# Reading an antibody interface on a molybdopterin synthase sulfur carrier subunit

The surface this antibody Fv covers runs along a pair of strands, around an acidic loop and down one face of a helix. It belongs to a bacterial molybdopterin synthase sulfur carrier subunit. All structures and binding changes here are computational predictions rather than experimental observations.

Target sequence: MIQVKVKCFSQVKYVLGKDEMSLALEPGTTSAELEELVRNQAQGKLDKVTLRIAVNQKYIPAEIELKNGDEVAFIPPVQGG

Starting Fv: VH: QVQLQQSGPGLVKPSGTLSLTCAVSGASKHSKMGASWVRQSPGRGLEWIGGIPRSGETVYSPSLKSRVTMSVDQPKNQFSLHLTSVTAADTAVYYCARLQAPIWYWGQGTLVTVSS VL: DIQLTQSPSSLSVSVGDRVTITCRASQALNNSLAWYQQKPGKAPKLLLYAVSNLQSGVPSRFSGSGSGTDFTLTISSLQPEDFATYYCQHLSYPLFFGGGTKVEIK

This is the structural model for those sequences.
């Protein structure tokens, strides 16, 4: 298993009720699979929200395989309010 | 959103072969899926039958290994269970399950009765 | 192989009681433990994943804790719909379950 930390900001933090989650994932898990988990836990409340993905504080434009110790953030767009 | 739909006959004659298929939809793919079959005899706990790790070889429960095979149909995103030489002791609800880490997703269950 | 031992095997309890179920692994788990609820005739329902993360739609009265080899499911105030059998499970292959804990009305 690999250990990954998910950092939650703004609307993602509000919807999930958490600042972060520590997860054990199967080796070979990708950033896209992890996004799907986050969206499923949100029960549709993020369906209309575009999320950018940062891994280890760097935005990634494409799906990548996660590594042990990765920190992943799902970053919604700026909203008025 | 991962959904598992089970299919296969609910009645099998003694000494026959139990065959079940699980179709996966909703995001996952393909070869060497994190997949598993589990069964539960009436009034009893959950018993693991075998699994296909995302990497590595298929693994079978030692108690069933001589009678069980599992297979994957990658293009259809399906996996199957075959258990041969069945007896009344094999009557159970059979579940397929799929790992999309960190969560296992389960099929609806299929009651398979072994009876003449 | 990792063995999971649940205790107790059954409980007789009343609505409103605090319920604690334990799961002990034969080897340390890397936060790879889940808890399920199962009612007769139904597939197991996920309650908690990665030890302490509540599955969406599961009431907050359910909580999980533990590390290494010792893990606990807690129901803070039992409700009528919580009478069921509870299982722990790890993610590693071979996939094993605890023996189950049946929670029954007193």
């Amino acid at each position: 298993m690999i250990q990954v930390k998910v950092k939650c900001f703004s609307q993602v933090k509000y919807v999930l009720g958490k600042d972060e989650m520590s997860l054990a994932l199967e080796p070979g898990t990708t950033s896209a699979e992890l996004e799907e988990l986050v969206r499923n836990q949100a029960q549709g409340k993020l369906d209309k929200v575009t999320l950018r993905i940062a891994v280890n504080q760097k935005y990634i434009p494409a799906e990548i395989e996660l590594k042990n110790g990765d920190e992943v953030a799902f970053i919604p767009p700026v909203q008025g309010g | 959103q991962v959904q598992l739909q089970q299919s296969g006959p609910g009645l099998v004659k003694p000494s026959g072969t139990l065959s079940l298929t699980c179709a996966v939809s909703g995001a996952s793919k393909h070869s060497k899926m994190g997949a598993s079959w589990v069964r539960q005899s009436p009034g009893r706990g959950l018993e693991w039958i075998g699994g296909i790790p995302r990497s590595g070889e298929t693994v079978y429960s030692p108690s069933l290994k001589s009678r069980v095979t599992m297979s994957v149909d990658q293009p259809k995103n399906q996996f199957s269970l075959h258990l041969t030489s069945v007896t009344a002791a094999d009557t159970a609800v059979y579940y397929c399950a799929r790992l999309q880490a960190p969560i296992w997703y389960w099929g609806q269950g299929t009651l398979v009765t072994v009876s003449s | 192989d990792i063995q999971l031992t649940q205790s107790p095997s059954s409980l007789s309890v009343s609505v409103g009681d605090r319920v604690t179920i334990t799961c002990r692994a034969s080897q340390a788990l890397n936060n790879s433990l889940a808890w399920y609820q199962q009612k007769p005739g139904k597939a197991p329902k996920l309650l908690l994943y990665a030890v302490s993360n509540l599955q969406s739609g599961v009431p907050s009265r359910f909580s999980g804790s533990g590390s290494g080899t010792d893990f606990t499911l807690t129901i803070s105030s039992l409700q009528p719909e919580d009478f069921a059998t509870y299982y722990c499970q790890h993610l590693s292959y071979p996939l094993f379950f605890g023996g189950g804990t049946k929670v029954e009305i007193k």

Binder residues carry H: or L: for the heavy or light chain, and target residues have no prefix. Numbering is sequential along each chain, not by an antibody scheme.

At the outset, the heavy chain faces Glu26 in the loop and Glu33, Glu36 and Leu37 on the helix. The light chain reaches Met1, Gln3, Lys18, Leu23 and Gln41. Each variant is compared with the parent sequence, meaning the best design up to that point.

## The light chain at the N-terminus and strands

Compared with the parent sequence, the binder carrying H:Ala27His + L:Leu91Ile shows essentially no change in predicted affinity. Neither residue at H:27 makes lasting contact. L:Leu91 rests against Met1, whereas isoleucine only grazes it, suggesting that a snug fit there matters little. Neither swap is kept.

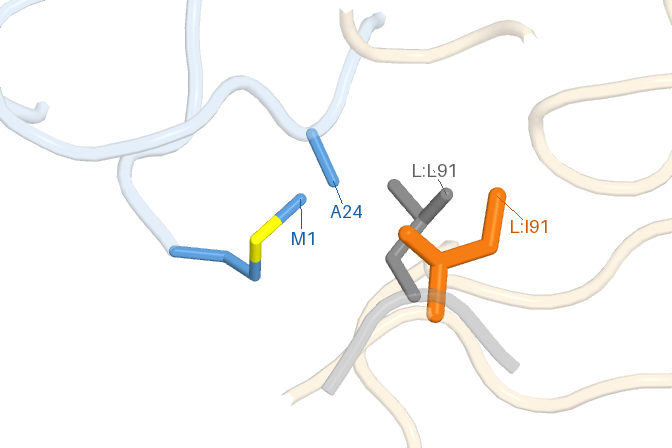
L:Leu91Ile beside Met1 and Ala24, with the old side chain gray, the new one orange and target residues blue. Dashes in these pictures mark polar contacts in a single prediction; some don't hold up in repeat predictions, and the text doesn't count them.

The predicted effect of L:Tyr49His is to weaken binding, so tyrosine stays. This framework residue lies against Leu23 and Gln41. Histidine's smaller, more polar ring probably covers that patch less well, though the variant cannot be placed reliably enough to check.

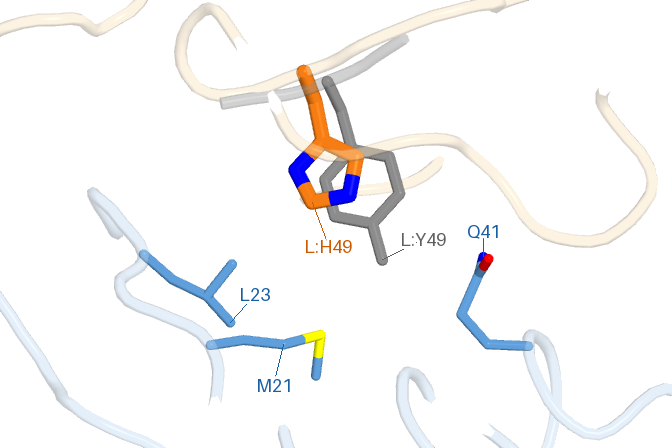
L:Tyr49His near Met21, Leu23 and Gln41, with the variant overlaid on the earlier design's pose.

The model suggests that H:Gly34Ser + L:Ser52Asp enhances recognition of the target. Neither original residue holds a contact. Now the H:Ser34 hydroxyl can hydrogen bond to Glu26, and L:Asp52 forms a salt bridge with Lys18, although H:Gln100 loses its hydrogen bond to Glu36. Both swaps give a charged target residue a suitable partner, so either could be responsible. The pair enters the parent sequence.

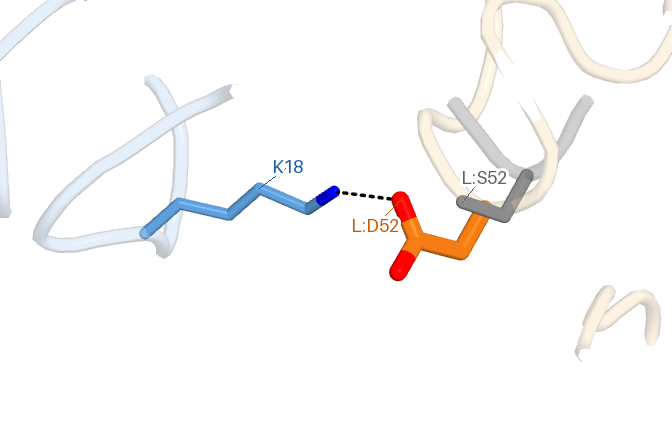
L:Ser52Asp with the target's Lys18.

## Around the helix

With H:Ile103Thr + L:Asn30Gly + L:Tyr93Asp, predicted binding appears greatly diminished. In the parent sequence, H:Ile103 contacts Leu37, L:Asn30 lies against Gln3 with a backbone hydrogen bond, and L:Tyr93 skims Glu26. The variant has no dependable pose and is dropped. Less hydrophobic cover for Leu37, a floppier CDR-L1 and a carboxylate near Glu26 are all plausible causes.

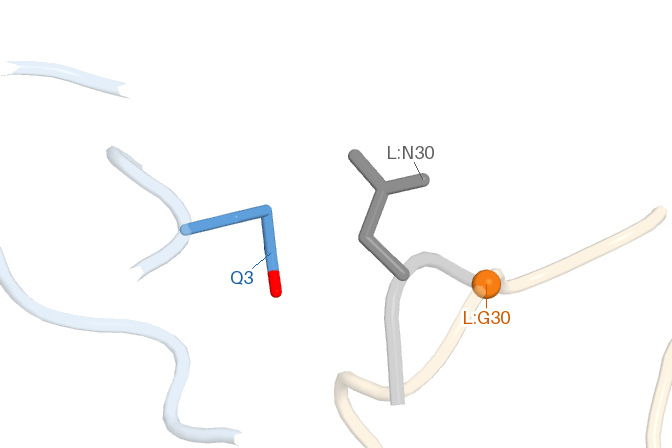
L:Asn30Gly near Gln3, with the variant overlaid on the earlier design's pose.

Predicted binding after L:Leu54Phe is worse than that of the parent sequence. Leucine and phenylalanine both make only glancing contact with Gln41, so the contacts do not explain the loss. Leucine is retained.

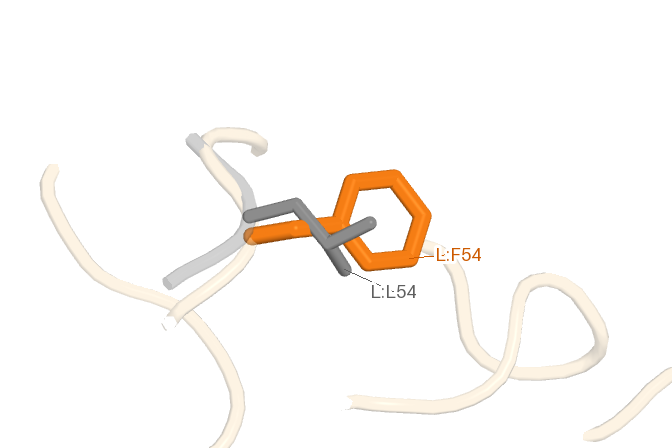
L:Leu54Phe, with no target residue close enough to draw.

The calculation places H:Pro102Ala above the parent sequence. Proline sits against Leu37, while alanine just brushes Leu23, Ala24, Leu25 and Leu37. The gains turn up elsewhere: H:Ala101 trades its Leu25 contact for a backbone-to-backbone hydrogen bond with Glu26, H:Arg54 adds a salt bridge to Glu26, and H:Gln100 recovers its bond to Glu36.

Proline's ring restricts the backbone, so removing it may let CDR-H3 settle into a better position. This swap is carried forward.

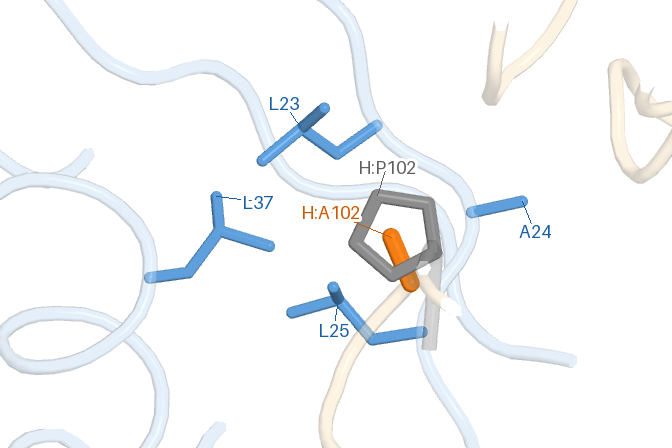
H:Pro102Ala among Leu23, Ala24, Leu25 and Leu37.

## The acidic loop and its surroundings

Relative to the parent sequence, the binder with H:Arg54Thr + H:Gln100Arg + L:Tyr49Asp shows a large loss of predicted affinity. No trustworthy pose emerges, and the set is discarded. Threonine cannot reproduce H:Arg54's salt bridges to Glu26 and Glu33, and is probably too short for its hydrogen bond to the Gly28 backbone. The swaps also replace the glutamine bonded to Glu36 and put a charge where tyrosine covers Leu23, Leu37 and Gln41. Their separate costs are unknown.

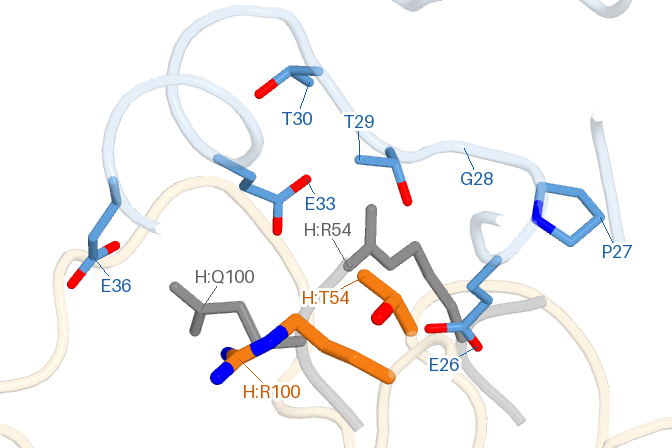
H:Arg54Thr + H:Gln100Arg near Glu26, Gly28, Glu33 and Glu36, with the variant overlaid on the earlier design's pose.

H:Pro53Arg + L:Ser32Ala leaves modelled binding about as it is, and neither swap is adopted. Proline grazes Glu26, but arginine finds no steady partner despite the nearby acids. L:Ser32 contacts Met1, while alanine only skims Met1 and Ala24, another sign of tolerance around the N-terminus.

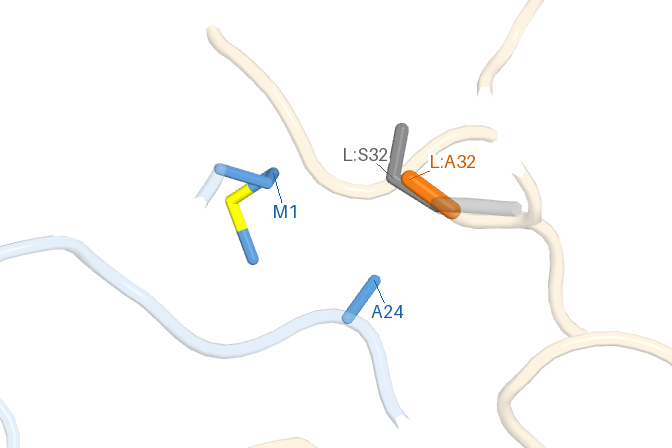
L:Ser32Ala beside Met1 and Ala24.

The model suggests that H:Leu99His + L:Tyr49Ser severely hinders recognition. H:Leu99 normally lies against Glu26, and L:Tyr49 spans Leu23, Leu37 and Gln41. Serine keeps a hydroxyl but has none of the ring's surface, which fits the earlier losses at L:49. With two swaps and no reliable pose, however, the blame cannot be divided. Both are dropped.

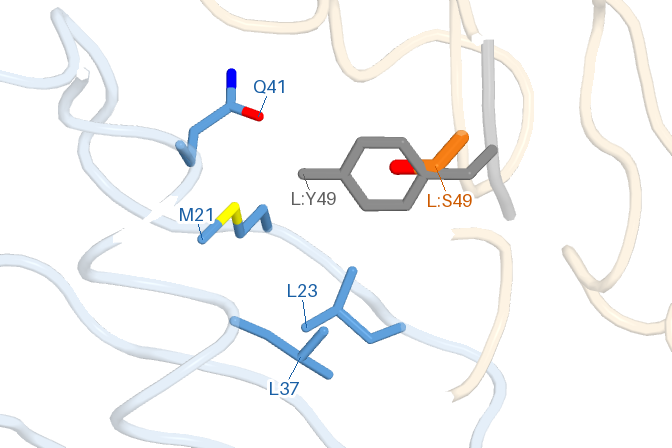
L:Tyr49Ser near Met21, Leu23, Leu37 and Gln41.

In the presence of H:Pro53Arg + L:Leu91Asp, predicted binding appears unaffected. Arginine merely brushes Glu26, and aspartate contacts Met1 as leucine does. L:Asp52 regains its salt bridge to Lys18 and adds a backbone hydrogen bond there, while L:Asn30 loses its bond to Gln3. These shifts may offset each other, and the parent sequence is unchanged.

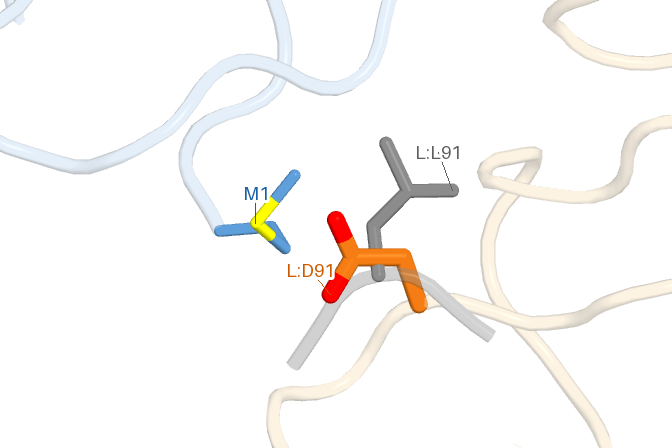
L:Leu91Asp beside Met1.

Computed binding after H:Pro53Arg alone is on par with the parent sequence, so proline remains. Again the arginine forms no salt bridge with Glu26, and H:Ala101's backbone bond to that residue disappears at no evident cost. A positive charge near an acidic patch apparently needs the right geometry to help.

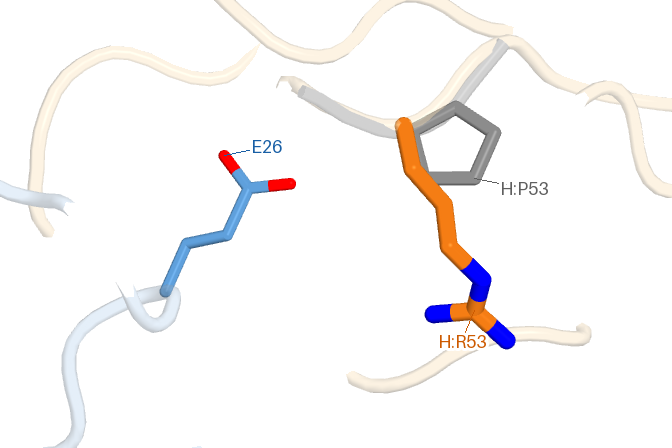
H:Pro53Arg beside Glu26.

## The heavy-chain loops and the rim

The model places H:Val59Tyr level with the parent sequence. Neither side chain holds a contact with the target, so the added ring presumably has nothing to cover. The swap is not kept.

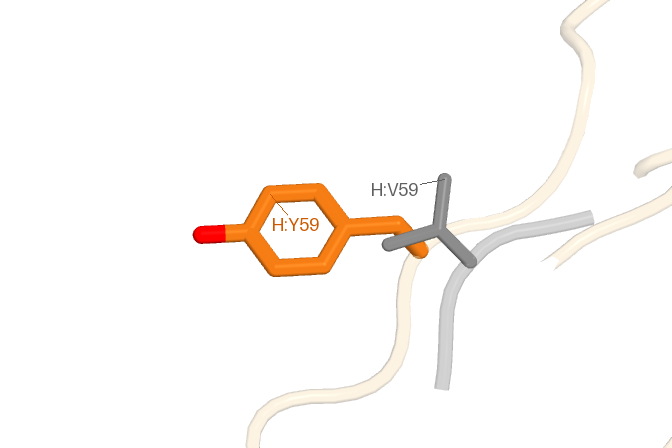
H:Val59Tyr, with no target residue within drawing range.

Against the parent sequence, the binder carrying H:Ala101Val + H:Tyr105Gly shows a steep fall in predicted affinity and is set aside. Valine contacts Leu37 but lacks alanine's backbone bond to Glu26, and glycine gives up tyrosine's light touch on Asn40. H:Trp104 now meets Leu37, and L:Tyr49 and L:Leu54 gain hydrogen bonds to Gln41.

Meanwhile, H:Arg54 loses its Glu26 salt bridge and Gly28 contact, and H:Leu99 leaves Glu26. The binder seems to shift toward the helix at the expense of the acidic loop, and either swap could cause that.

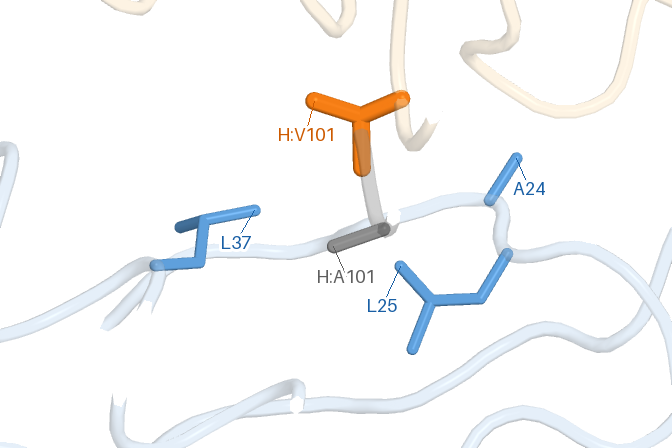
H:Ala101Val near Ala24, Leu25 and Leu37, with the old binder overlaid on the new pose.

H:His30Ser + H:Pro53Arg + L:Leu91Asp is predicted to leave binding much as it is. A faint contact at H:30 moves from Glu63 to Glu33, arginine still only skirts Glu26, and aspartate loosens the contact with Met1. L:Tyr49 gains a hydrogen bond to Gln41 as H:Arg54 loses one to the Gly28 backbone. The swaps look peripheral, and the parent sequence carries on without them.

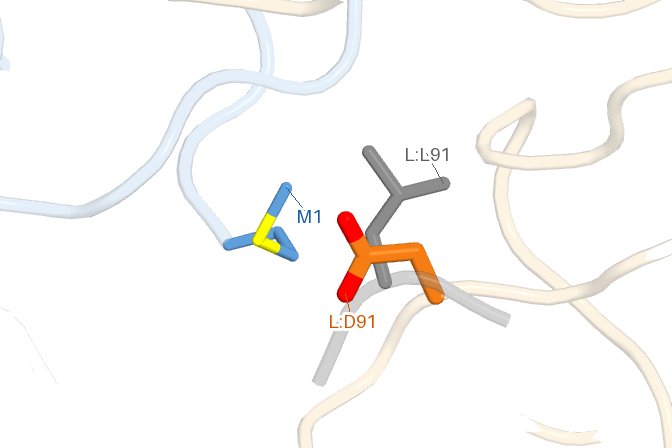
L:Leu91Asp with the target's Met1.

## CDR-L1 and the heavy-chain side

The model suggests that L:Asn31Leu + L:Leu33Phe + L:Leu91Asp enhances recognition, and all three join the parent sequence. Where L:Asn31 only grazes Gln3 and Ala24, leucine settles across Gln3, Ser22 and Leu23. Position L:33 stays off the target, and L:Asp91 touches Met1 more lightly than leucine.

Elsewhere, H:Ser28 bonds to Glu36, H:His30 meets Ala32 and L:Tyr49 bonds to Gln41, while H:Gln100 and L:Asn30 lose their hydrogen bonds. The new nonpolar cover over the strands is the likeliest contributor, although this variant does not isolate it.

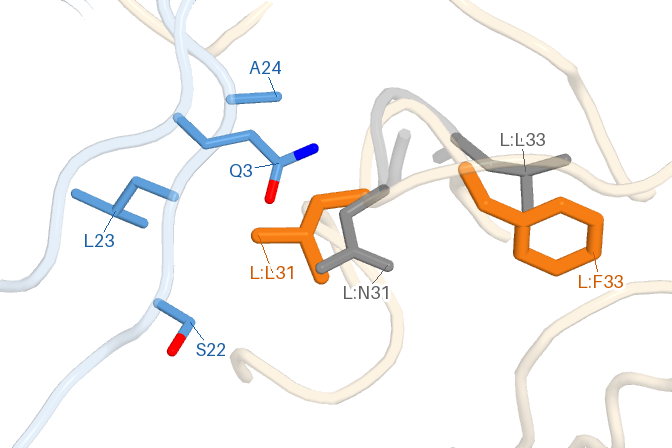
L:Asn31Leu + L:Leu33Phe near Gln3, Ser22, Leu23 and Ala24.

With H:Met33Ile, modelled binding appears unaffected. Neither hydrophobic side chain engages the target steadily, unlike the neighboring H:Ser34, which may be why the exchange is tolerated. Methionine stays.

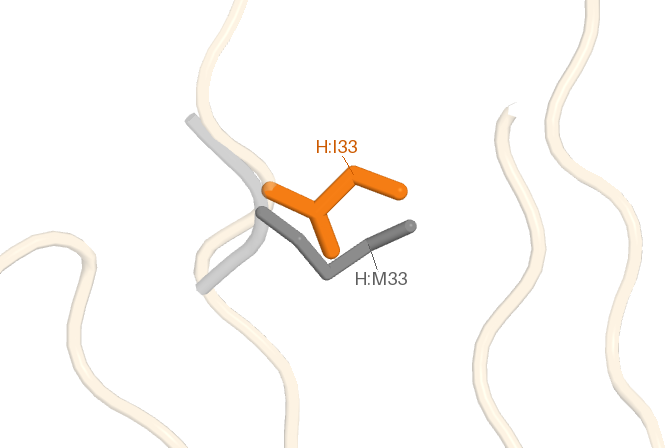
H:Met33Ile, with no target residue near enough to show.

Predicted binding after L:Leu31Ala is worse than that of the parent sequence, so leucine is retained. Alanine gives up the cover over Gln3, Ser22 and Leu23, and only brushes Gln3 and Ala24. H:Ala101 trades its Glu26 bond for contact with Leu37, and new contacts from L:Asn30 to Gln3 and L:Asp52 to Lys18 fail to compensate. This single swap supports the idea that L:31 needs enough nonpolar bulk to reach across the strands.

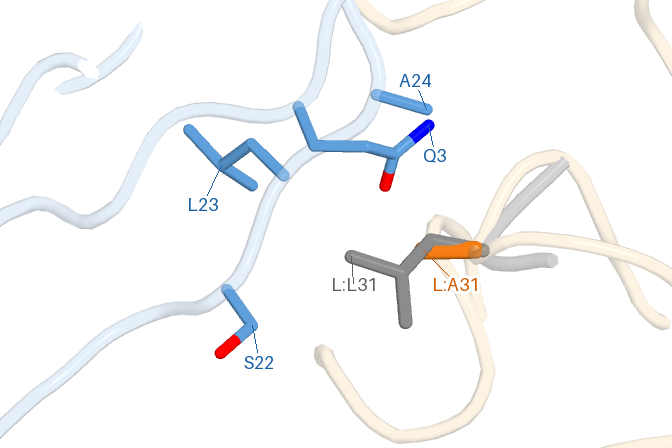
L:Leu31Ala near Gln3, Ser22, Leu23 and Ala24.

The calculation puts H:Leu99His below the parent sequence, and it is dropped. Histidine makes a hydrogen bond to Glu26 in place of leucine's nonpolar contact. However, H:Ala101 loses its backbone bond to Glu26 and meets Leu37, while L:Tyr49 picks up Met21. Glu26 already has polar partners, so another may be worth less than leucine's close fit.

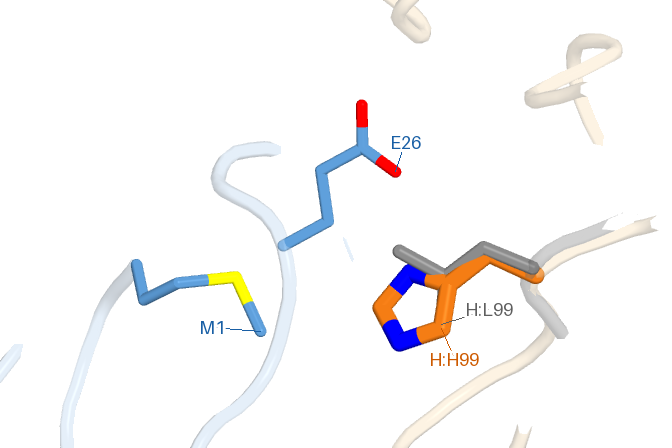
H:Leu99His with Met1 and Glu26.

## What this surface wants

The best design overall carries H:Gly34Ser + H:Pro102Ala + L:Asn31Leu + L:Leu33Phe + L:Ser52Asp + L:Leu91Asp. It is predicted to bind far better than the starting Fv, and its interface is modelled with confidence.

Final Fv: VH: QVQLQQSGPGLVKPSGTLSLTCAVSGASKHSKMSASWVRQSPGRGLEWIGGIPRSGETVYSPSLKSRVTMSVDQPKNQFSLHLTSVTAADTAVYYCARLQAAIWYWGQGTLVTVSS VL: DIQLTQSPSSLSVSVGDRVTITCRASQALNLSFAWYQQKPGKAPKLLLYAVDNLQSGVPSRFSGSGSGTDFTLTISSLQPEDFATYYCQHDSYPLFFGGGTKVEIK

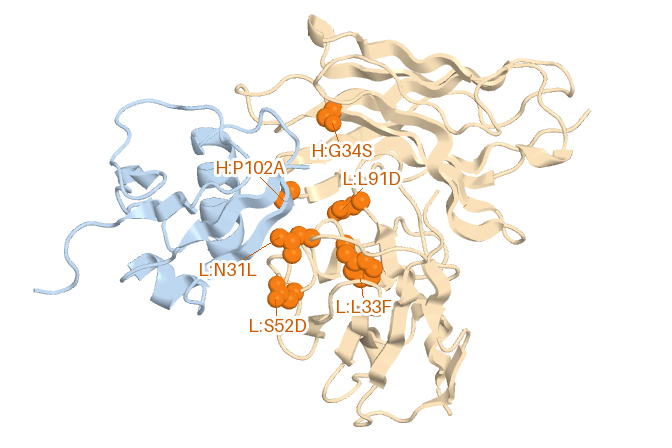
The final complex, with the target pale blue, the binder pale orange and side chains that differ from the start shown as orange spheres.

The predictions favor surrounding Glu26 with complementary groups: a small hydroxyl at H:34, leucine at H:99, the backbone of H:Ala101, and H:Arg54, which also forms a salt bridge to Glu33. Alanine is preferred to proline at H:102, probably for the loop shape it permits. Along the helix, H:Ser31 and H:Ser28 supply hydrogen bonds to Glu33 and Glu36, and H:Ile103 covers Leu37.

On the light chain, they favor substantial side chains around Leu23: leucine at L:31 and tyrosine at L:49. The tyrosine also joins L:Gln55 and L:Ser56 in hydrogen bonding to Gln41. L:Asn53 bonds to Lys18, whereas the L:Asp52 salt bridge comes and goes and is absent from the final model.

The predictions offer little reward for the swaps tried at H:33, H:53, H:59 or near Met1. They argue against shrinking L:31 or L:49, putting phenylalanine at L:54 or histidine at H:99, and gaining helix contacts at the cost of the grip on Glu26.